The starting design was an antibody Fv, modelled against a mostly helical face of a STAS domain-containing protein from Adhaeribacter.

The target: MEINTYLKQDHYLISISGDIDSDKLIYLNNNLDKCLEVSTPAILIDCNHLTHVCVAGLRSLLRYQKLFQNQNKVIVLFGLQPKLEAVFFETGLDRFISLASSYNQALNLIRRN

The starting heavy and light chains: VH: QVQLQQSGPELVRPGASVKMSCKASGYTSNNPYVHWVKQRPGQALEWIGMIHTEKLTITLNQKFRGKATLNVDKSSNTAYMQLSSLTSEDSAVYYCARVGSYSDYWGQGTTLTVSS VL: DIQMTQSPASLSASVGETVTITCRASENVEYALTWYQQKQGKSPQLLVYNAENLAEGVPSRFSGSGSGTQFSLKINSLQPEDFGGYFCQHVFLSPFTFGGGTKLEVK

This is the structural model for those sequences.
């Protein structure tokens, strides 16, 4: 699993590649902790190269979504591959976390109003 | 505002099949799934499953495997559920539902009575 | 499958009283819990999502709390329109199972 980060004017962009397995949770959580420290009003997660997320990883995303909400930050995941997008719906995460098909669509979501 | 209109009540014999519908109107939501829920009189709700209205991907509660079949007609914005090999245990009200941004939307329910 | 245990199954109360209904999940569902109200002969209506957030148009006398495996719905100062059925549902890891329900009746 590889995580790359990019600070933009109105969002913090995180690109996640590979599998989020149980042995990668500390690495994932450390990067999500950094998202809590940045001052941008939105966090965008690039999922185009994300191939798998274990249940403990889904739980982490839920916990961090709550923490971002408490900071009035918006989180958007974009580019989920079809199989993994189905997992988000099957596990109910779509009710908590905004999903977009592309970076541009994610930008449109955070710039509403 | 989304509205979900379900088909009317059904009275059927044991062993038969029934197909009920859930038509959406006025709906603009990012969540593409239609959910189906069973409620026997005076009892709790049971989640049957859900179907993606575009991709037709189905997630079904294992309790309803072989009992319930889900489908969607995209051209009419209508979801369908077929129940097979009906028994008296299938007598219930069946709801369809969709998740919205700030609320859920539920159909009015379809009453199924399975009687000899 | 994650099971929801709801209590009490039946509750009698008077207008103006405060009541609490509880749900317990067999596994950690984080804050992925919803509460519904269901009047006799009607479809369910969303009251609370994300364990604690009131749905649009729900009066502030309703409040949800909890996370993980223990959740509560509190109704302060009951009104005549609050009598009816109440259900919890977890919305983490399908199947999205419901609690057994609580029938809230006027005393």
């Amino acid at each position: 699993m590889e995580i790359n980060t990019y600070l933009k004017q109105d969002h913090y962009l995180i690109s996640i590649s590979g599998d989020i397995d149980s042995d990668k949770l500390i690495y994932l959580n450390n990067n999500l902790d950094k998202c809590l420290e940045v001052s941008t009003p939105a966090i965008l997660i690039d999922c185009n190269h994300l191939t798998h997320v274990c249940v403990a990883g889904l739980r982490s995303l839920l916990r961090y979504q709550k923490l971002f909400q408490n900071q009035n930050k918006v989180i958007v995941l974009f580019g989920l591959q079809p199989k993994l997008e189905a997992v988000f719906f099957e596990t109910g995460l779509d009710r908590f976390i905004s999903l977009a098909s592309s970076y541009n669509q994610a930008l449109n979501l955070i710039r509403r109003n | 505002q989304v509205q979900l209109q379900q088909s009317g009540p059904e009275l059927v014999r044991p062993g038969a099949s029934v197909k009920m519908s859930c038509k959406a109107s006025g709906y603009t939501s990012n969540n593409p799934y239609v959910h189906w829920v069973k409620q026997r009189p005076g009892q709790a709700l049971e989640w049957i499953g859900m179907i993606h209205t575009e991709k037709l991907t189905i997630t079904l509660n294992q309790k309803f495997r072989g009992k319930a079949t889900l489908n969607v007609d995209k051209s009419s914005n209508t979801a369908y559920m077929q129940l097979s090999s009906l028994t008296s245990e299938d007598s219930a009200v069946y709801y369809c539902a969709r998740v919205g941004s700030y609320s859920d939307y539920w159909g009015q329910g379809t009453t199924l009575t399975v009687s000899s | 499958d994650i099971q929801m245990t709801q209590s009490p199954a039946s509750l009698s109360a008077s207008v103006g009283e405060t009541v609490t209904i509880t749900c317990r999940a067999s596994e950690n569902v984080e804050y992925a819990l919803t509460w519904y109200q269901q009047k006799q002969g009607k479809s369910p209506q969303l009251l609370v999502y994300n364990a604690e957030n009131l749905a649009e148009g729900v009066p502030s006398r309703f409040s949800g709390s909890g996370s993980g495996t223990q959740f509560s719905l509190k109704i302060n100062s009951l009104q005549p329109e609050d009598f009816g059925g109440y259900f919890c549902q977890h919305v983490f890891l399908s199947p999205f199972t419901f609690g057994g329900g609580t029938k809230l009746e006027v005393k």

Residues are numbered sequentially along each chain, not by an antibody scheme. The light chain covered the target's Leu58, Arg59, Leu62 and Phe96, with its third loop running alongside Glu90 and Thr91. The heavy chain lay over the target's Phe89 and reached Glu85, Asp94 and Arg95. However plausible they look, all structures and binding effects here were computed, not measured. Each variant was built on the best design so far, called the template.

The first variant was light S94D + F96Q. Light Ser94 had hydrogen-bonded to the backbone of target Glu90, and light Phe96 had rested against Glu90 and Thr91. The pair left the predicted hold on the target far looser, and no reliable binding position emerged. Placing an acid beside Glu90 and removing an aromatic ring could each have hurt. The starting design remained the template.

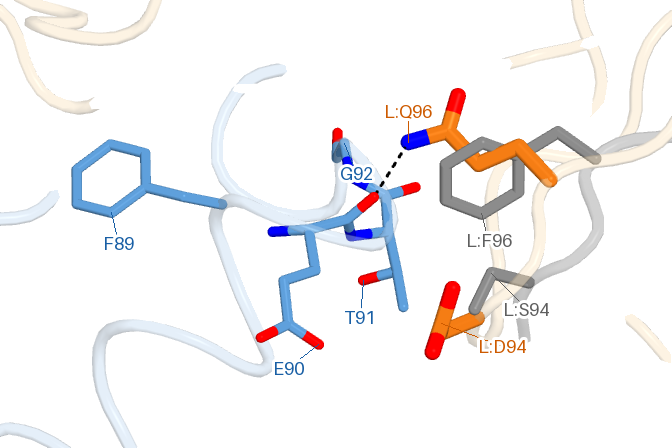
Light S94D + F96Q near target Glu90 and Thr91, with old side chains in gray, new ones in orange and target residues in blue. Dashes in these pictures mark polar contacts in a single prediction; the text follows the consensus of the predictions, so the two can differ.

Next came heavy N31L + S101K. Heavy Asn31 had hydrogen-bonded to target Asp94, while Ser101 had made no lasting contact. This variant was a better predicted binder and became the template. Leu31 stayed clear of the target, Lys101 lay against target Arg95, and heavy Tyr33 took over the bond to Asp94. Lysine's longer reach may have helped, but the credit could not be divided between the mutations.

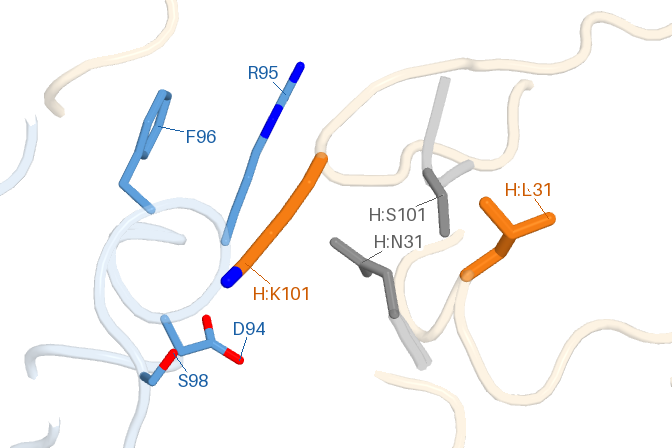
Heavy N31L + S101K near target Asp94, Arg95 and Phe96, with the old binder overlaid on the new pose.

Consider light E52D, which shortened an acid that formed a salt bridge with target Lys66. It tended to leave predicted binding alone and was not kept. Asp52 preserved the bridge, suggesting that either length of acid would serve. Nearby, light Asn50 gained contact with Lys66, while light Tyr31 lost touch with target Leu62 and Phe96.

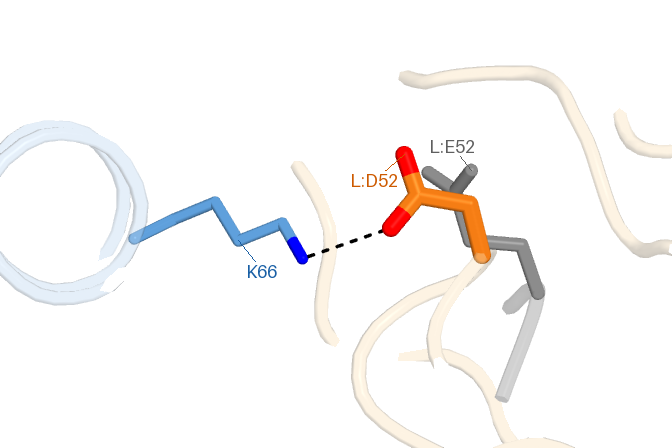
Light E52D beside target Lys66.

Heavy T59Y + light Y31P changed both chains. Heavy Thr59 had hydrogen-bonded to the backbone of target Glu90. Light Tyr31 had leaned on target Leu62, Lys66 and Phe96, bonding to Gln65 and the Leu62 backbone. Versus the template, this was probably a far weaker binder, and it was dropped. The model could not place it with confidence. Proline lacks tyrosine's broad ring and hydroxyl, though the added bulk at heavy 59 could also have interfered.

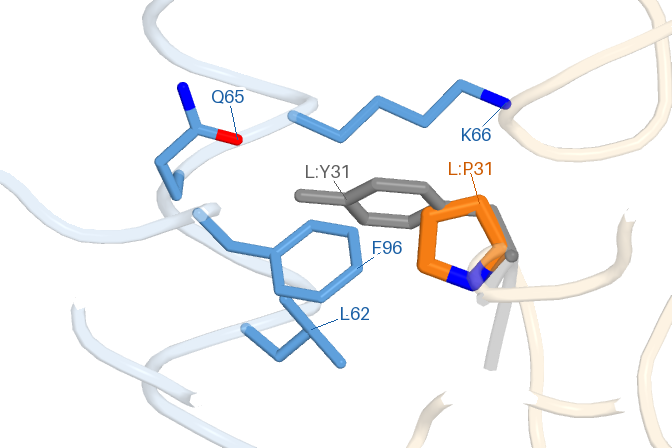
Light Y31P overlaid on the earlier design's pose, near target Leu62, Gln65, Lys66 and Phe96.

Heavy I58T replaced an isoleucine that had no regular contact with the target. The expected effect on affinity was detrimental, so Ile58 stayed. The threonine made no contact either, leaving the loss unexplained by the interface. Perhaps isoleucine helped support the second heavy loop.

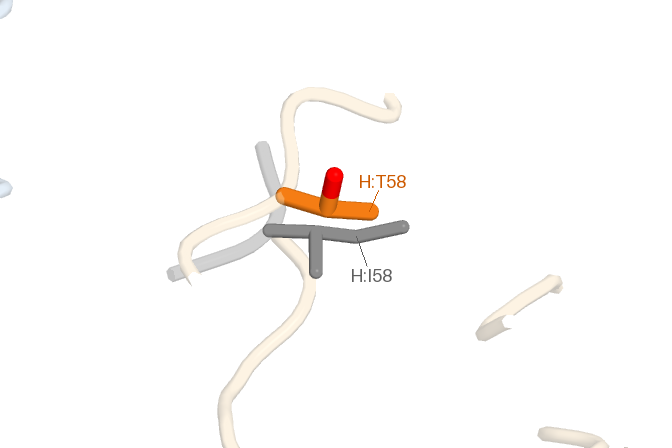
Heavy I58T, with no target residue close enough to be drawn.

In light E30R + L93F, the old Glu30 had lain along target Arg59, Leu62 and Arg63, forming a salt bridge with the last. Light Leu93 had touched target Val55 and Thr91. As a result of these mutations, predicted affinity fell sharply, and they were discarded. The antibody moved to a different site, with Arg30 by target Pro41 and Asn72, and Phe93 against Val74, Val76, Leu109 and Ile110. Repulsion from the original site's arginines was a plausible cause, although the larger ring at light 93 may have contributed.

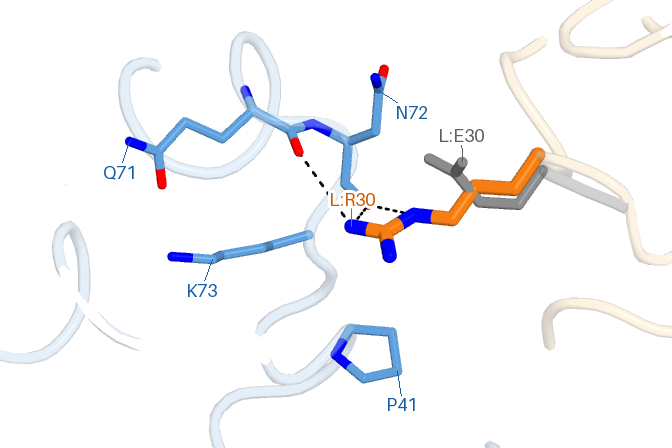
Light E30R near target Pro41 and Asn72, with the old binder overlaid on the new pose.

Light S94Y enlarged a serine that, in this template, only grazed target Glu90 and Thr91. It left the modelled grip much looser and was set aside. The tyrosine did lie against Glu90, so gaining a contact was not enough. Along with the earlier aspartate variant, this suggested that the position suited a small, neutral residue.

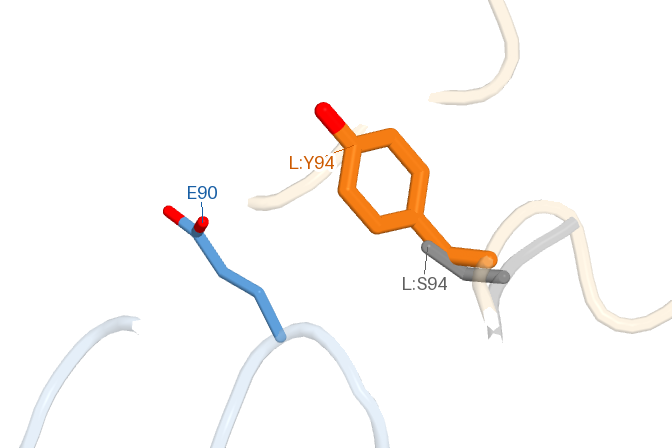
Light S94Y beside target Glu90.

Light E30D + V91I made two conservative swaps. Light Glu30 had faced target Arg59, Leu62 and Arg63, and light Val91 had touched target Arg95 and Phe96. The variant was a far worse predicted binder, with no dependable placement, and the template stood. Either the shorter acid or isoleucine's extra carbon might have upset the fit.

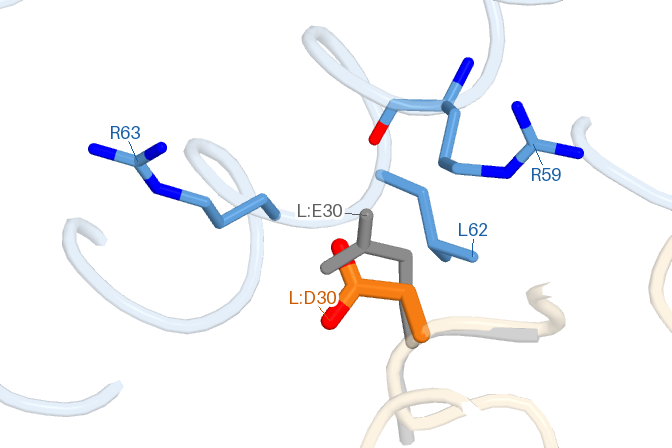
Light E30D near target Arg59, Leu62 and Arg63.

Now consider heavy T59H + light E52W, at the residues that had bonded to the target's Glu90 backbone and Lys66, respectively. Together they tended to worsen computed binding greatly, and neither was kept. His59 lay against target Phe89 and Glu90, Trp52 lay against Lys66, and light Ala32 lost contact with target Phe96. Ring contacts apparently did not make up for the lost hydrogen bond and salt bridge, though neither mutation was tested alone.

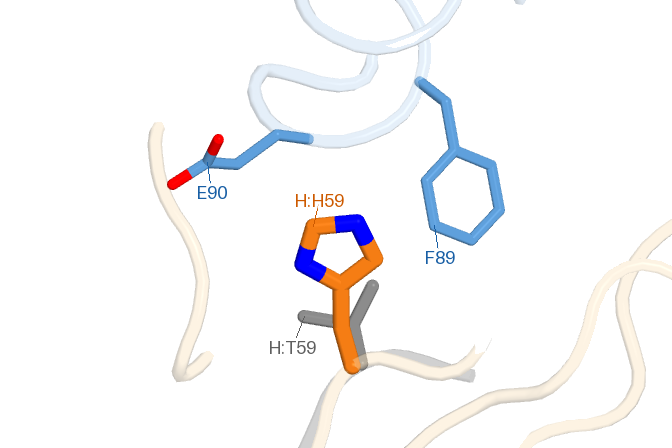
Heavy T59H beside target Phe89 and Glu90.

Light Y31M replaced the tyrosine spanning target Leu62, Gln65, Lys66 and Phe96. Versus the template, it was probably a much weaker binder, so tyrosine stayed. No trustworthy complex was found. Methionine is hydrophobic, but like proline it offers neither a flat aromatic face nor a hydroxyl, and this mixed polar and greasy patch may have needed both.

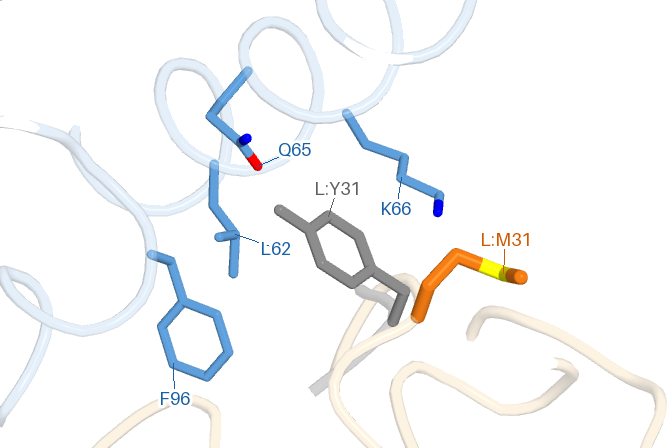
Light Y31M near target Leu62, Gln65, Lys66 and Phe96.

Light F92V + L93S shrank two neighbours. Light Phe92 had nestled among target Leu58, Arg59, Leu62 and Leu93, while light Leu93 had met Val55 and Thr91. The expected effect on affinity was strongly detrimental, and the pair was rejected. The antibody had no well-defined position, probably because so much hydrophobic surface had been removed.

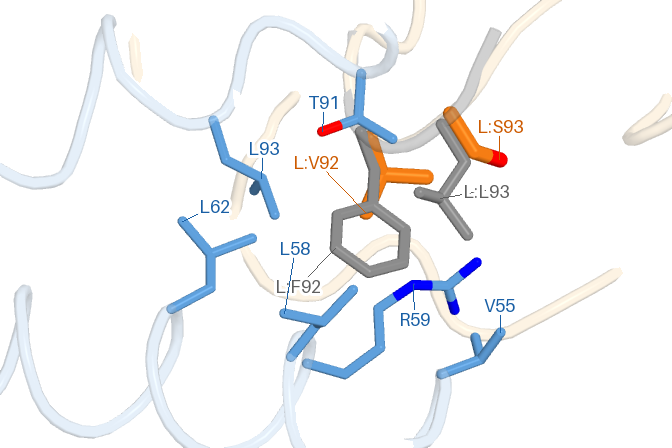
Light F92V + L93S near target Val55, Leu58, Arg59, Leu62, Thr91 and Leu93.

Light F92S changed only the phenylalanine in that leucine-lined hollow. As a result, predicted affinity dropped steeply, and the template was unchanged. The placement was again uncertain. Replacing this ring was enough by itself to undo the modelled complex, presumably because a small polar side chain could not fill the hollow.

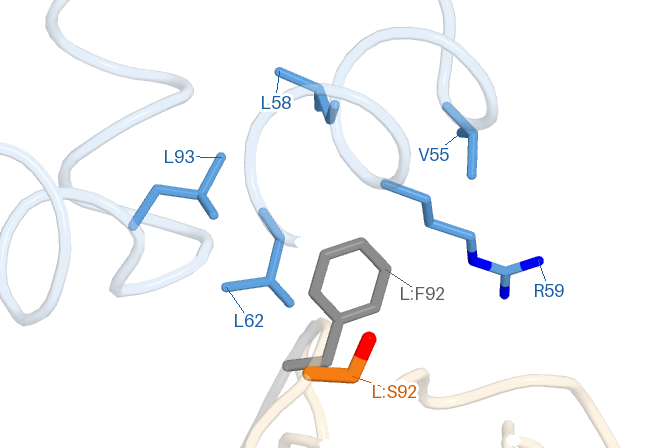
Light F92S near target Leu58, Arg59, Leu62 and Leu93.

Heavy D104E lengthened an aspartate that had made no consistent target contact. It left the predicted hold far tighter and joined the template. Glu104 formed a salt bridge with target Arg95, so one extra methylene apparently brought the charge within reach. The surroundings adjusted too: heavy Tyr33 met Arg95 as heavy Lys101 and light Val91 left it, and heavy Met50 and Thr57 closed on target Phe89 as heavy Lys55 withdrew.

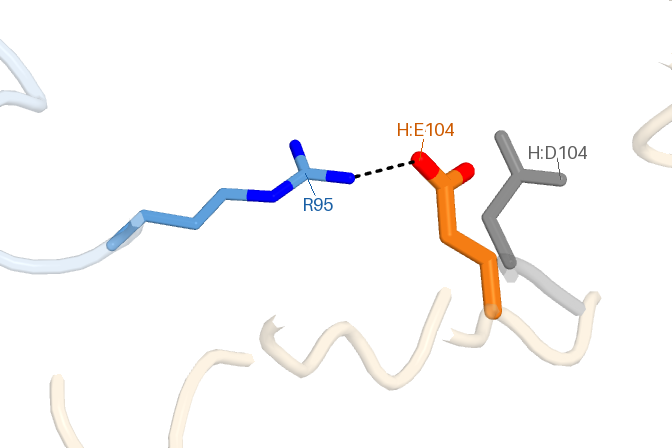
Heavy D104E beside target Arg95.

Light F96Y added a hydroxyl to the ring resting on target Thr91 and Gly92. The variant was a far worse predicted binder and was not adopted. Tyr96 hydrogen-bonded to the backbone of both residues, but heavy Tyr33 and Met50 stopped packing against target Phe89, and heavy Lys55 lost its bridge to Glu85. Accommodating the hydroxyl probably shifted the heavy chain, at a cost the new bonds did not repay.

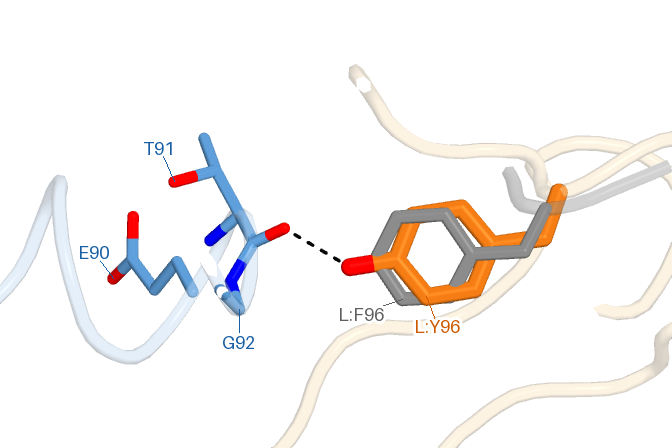
Light F96Y near target Glu90, Thr91 and Gly92.

Consider light E30D alone, where the glutamate still lay along target Arg59, Leu62 and Arg63. It tended to leave predicted binding as it was, and Glu30 was retained. Aspartate gave up Arg59 but kept the other contacts and the negative charge. This pointed to V91I as the likelier source of the earlier pair's loss, although the template had changed in between.

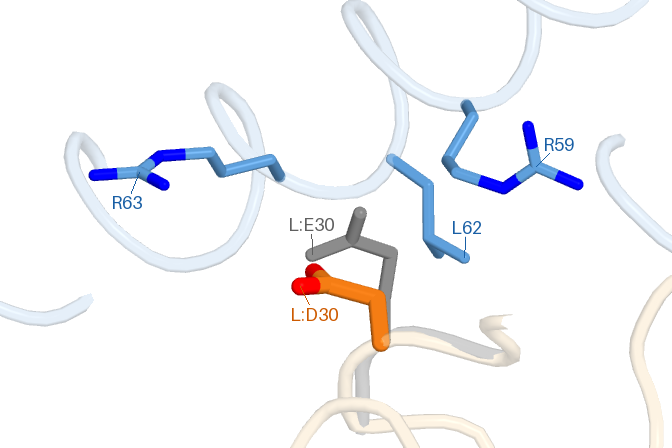
Light E30D near target Arg59, Leu62 and Arg63.

In heavy T57H + K101S, the old Thr57 had touched target Phe89, and Lys101 had lain against target Phe96 and bonded to its backbone. Versus the template, this was probably an equally good binder, and it was not carried forward. His57 met Phe89 and Glu90, and Ser101 bonded to the Arg95 backbone, while heavy Tyr33 and Met50 lost packing contacts. Gains and losses may have cancelled, and lysine at heavy 101 did not seem essential in this setting.

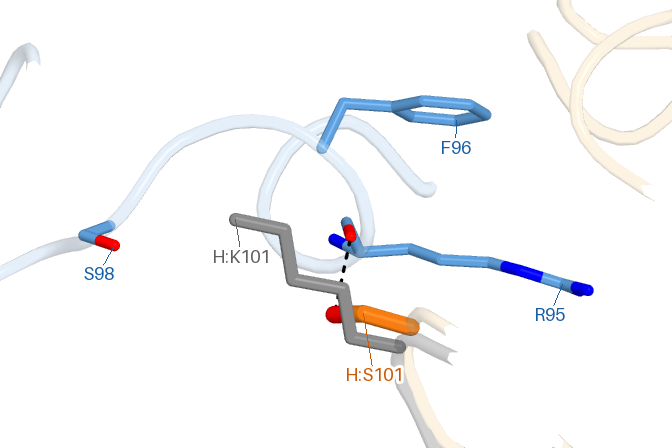
Heavy K101S near target Arg95, Phe96 and Ser98.

The best design overall therefore carried heavy N31L + S101K + D104E and the original light chain. It was predicted to bind far better than the start, with a confidently modelled interface.

Its sequences: VH: QVQLQQSGPELVRPGASVKMSCKASGYTSNLPYVHWVKQRPGQALEWIGMIHTEKLTITLNQKFRGKATLNVDKSSNTAYMQLSSLTSEDSAVYYCARVGKYSEYWGQGTTLTVSS VL: DIQMTQSPASLSASVGETVTITCRASENVEYALTWYQQKQGKSPQLLVYNAENLAEGVPSRFSGSGSGTQFSLKINSLQPEDFGGYFCQHVFLSPFTFGGGTKLEVK

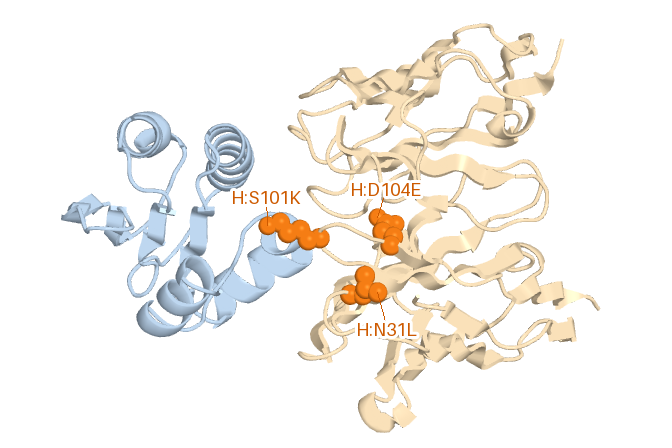
The final complex, with the target in pale blue, the binder in pale orange and side chains that differ from the start as orange spheres.

For this target, the predictions favored an aromatic core in the light chain: Phe92 among the target's leucines, Tyr31 across Leu62, Lys66 and Phe96, and a hydroxyl-free ring at light 96 against Thr91 and Gly92. On the heavy side, Tyr33, Met50 and Thr57 covered target Phe89. Around this core, the models favored acids facing the target's basic residues. Heavy 104 needed glutamate's length to reach Arg95, whereas either acid served at light 30 near Arg63 and at light 52 near Lys66.

The predictions argued against replacing those light-chain rings, enlarging light Ser94, or swapping heavy Ile58 for threonine. With less certainty, since the evidence came from paired mutations, they also discouraged extra bulk at light 91 or heavy 59, a positive charge at light 30, and tryptophan at light 52.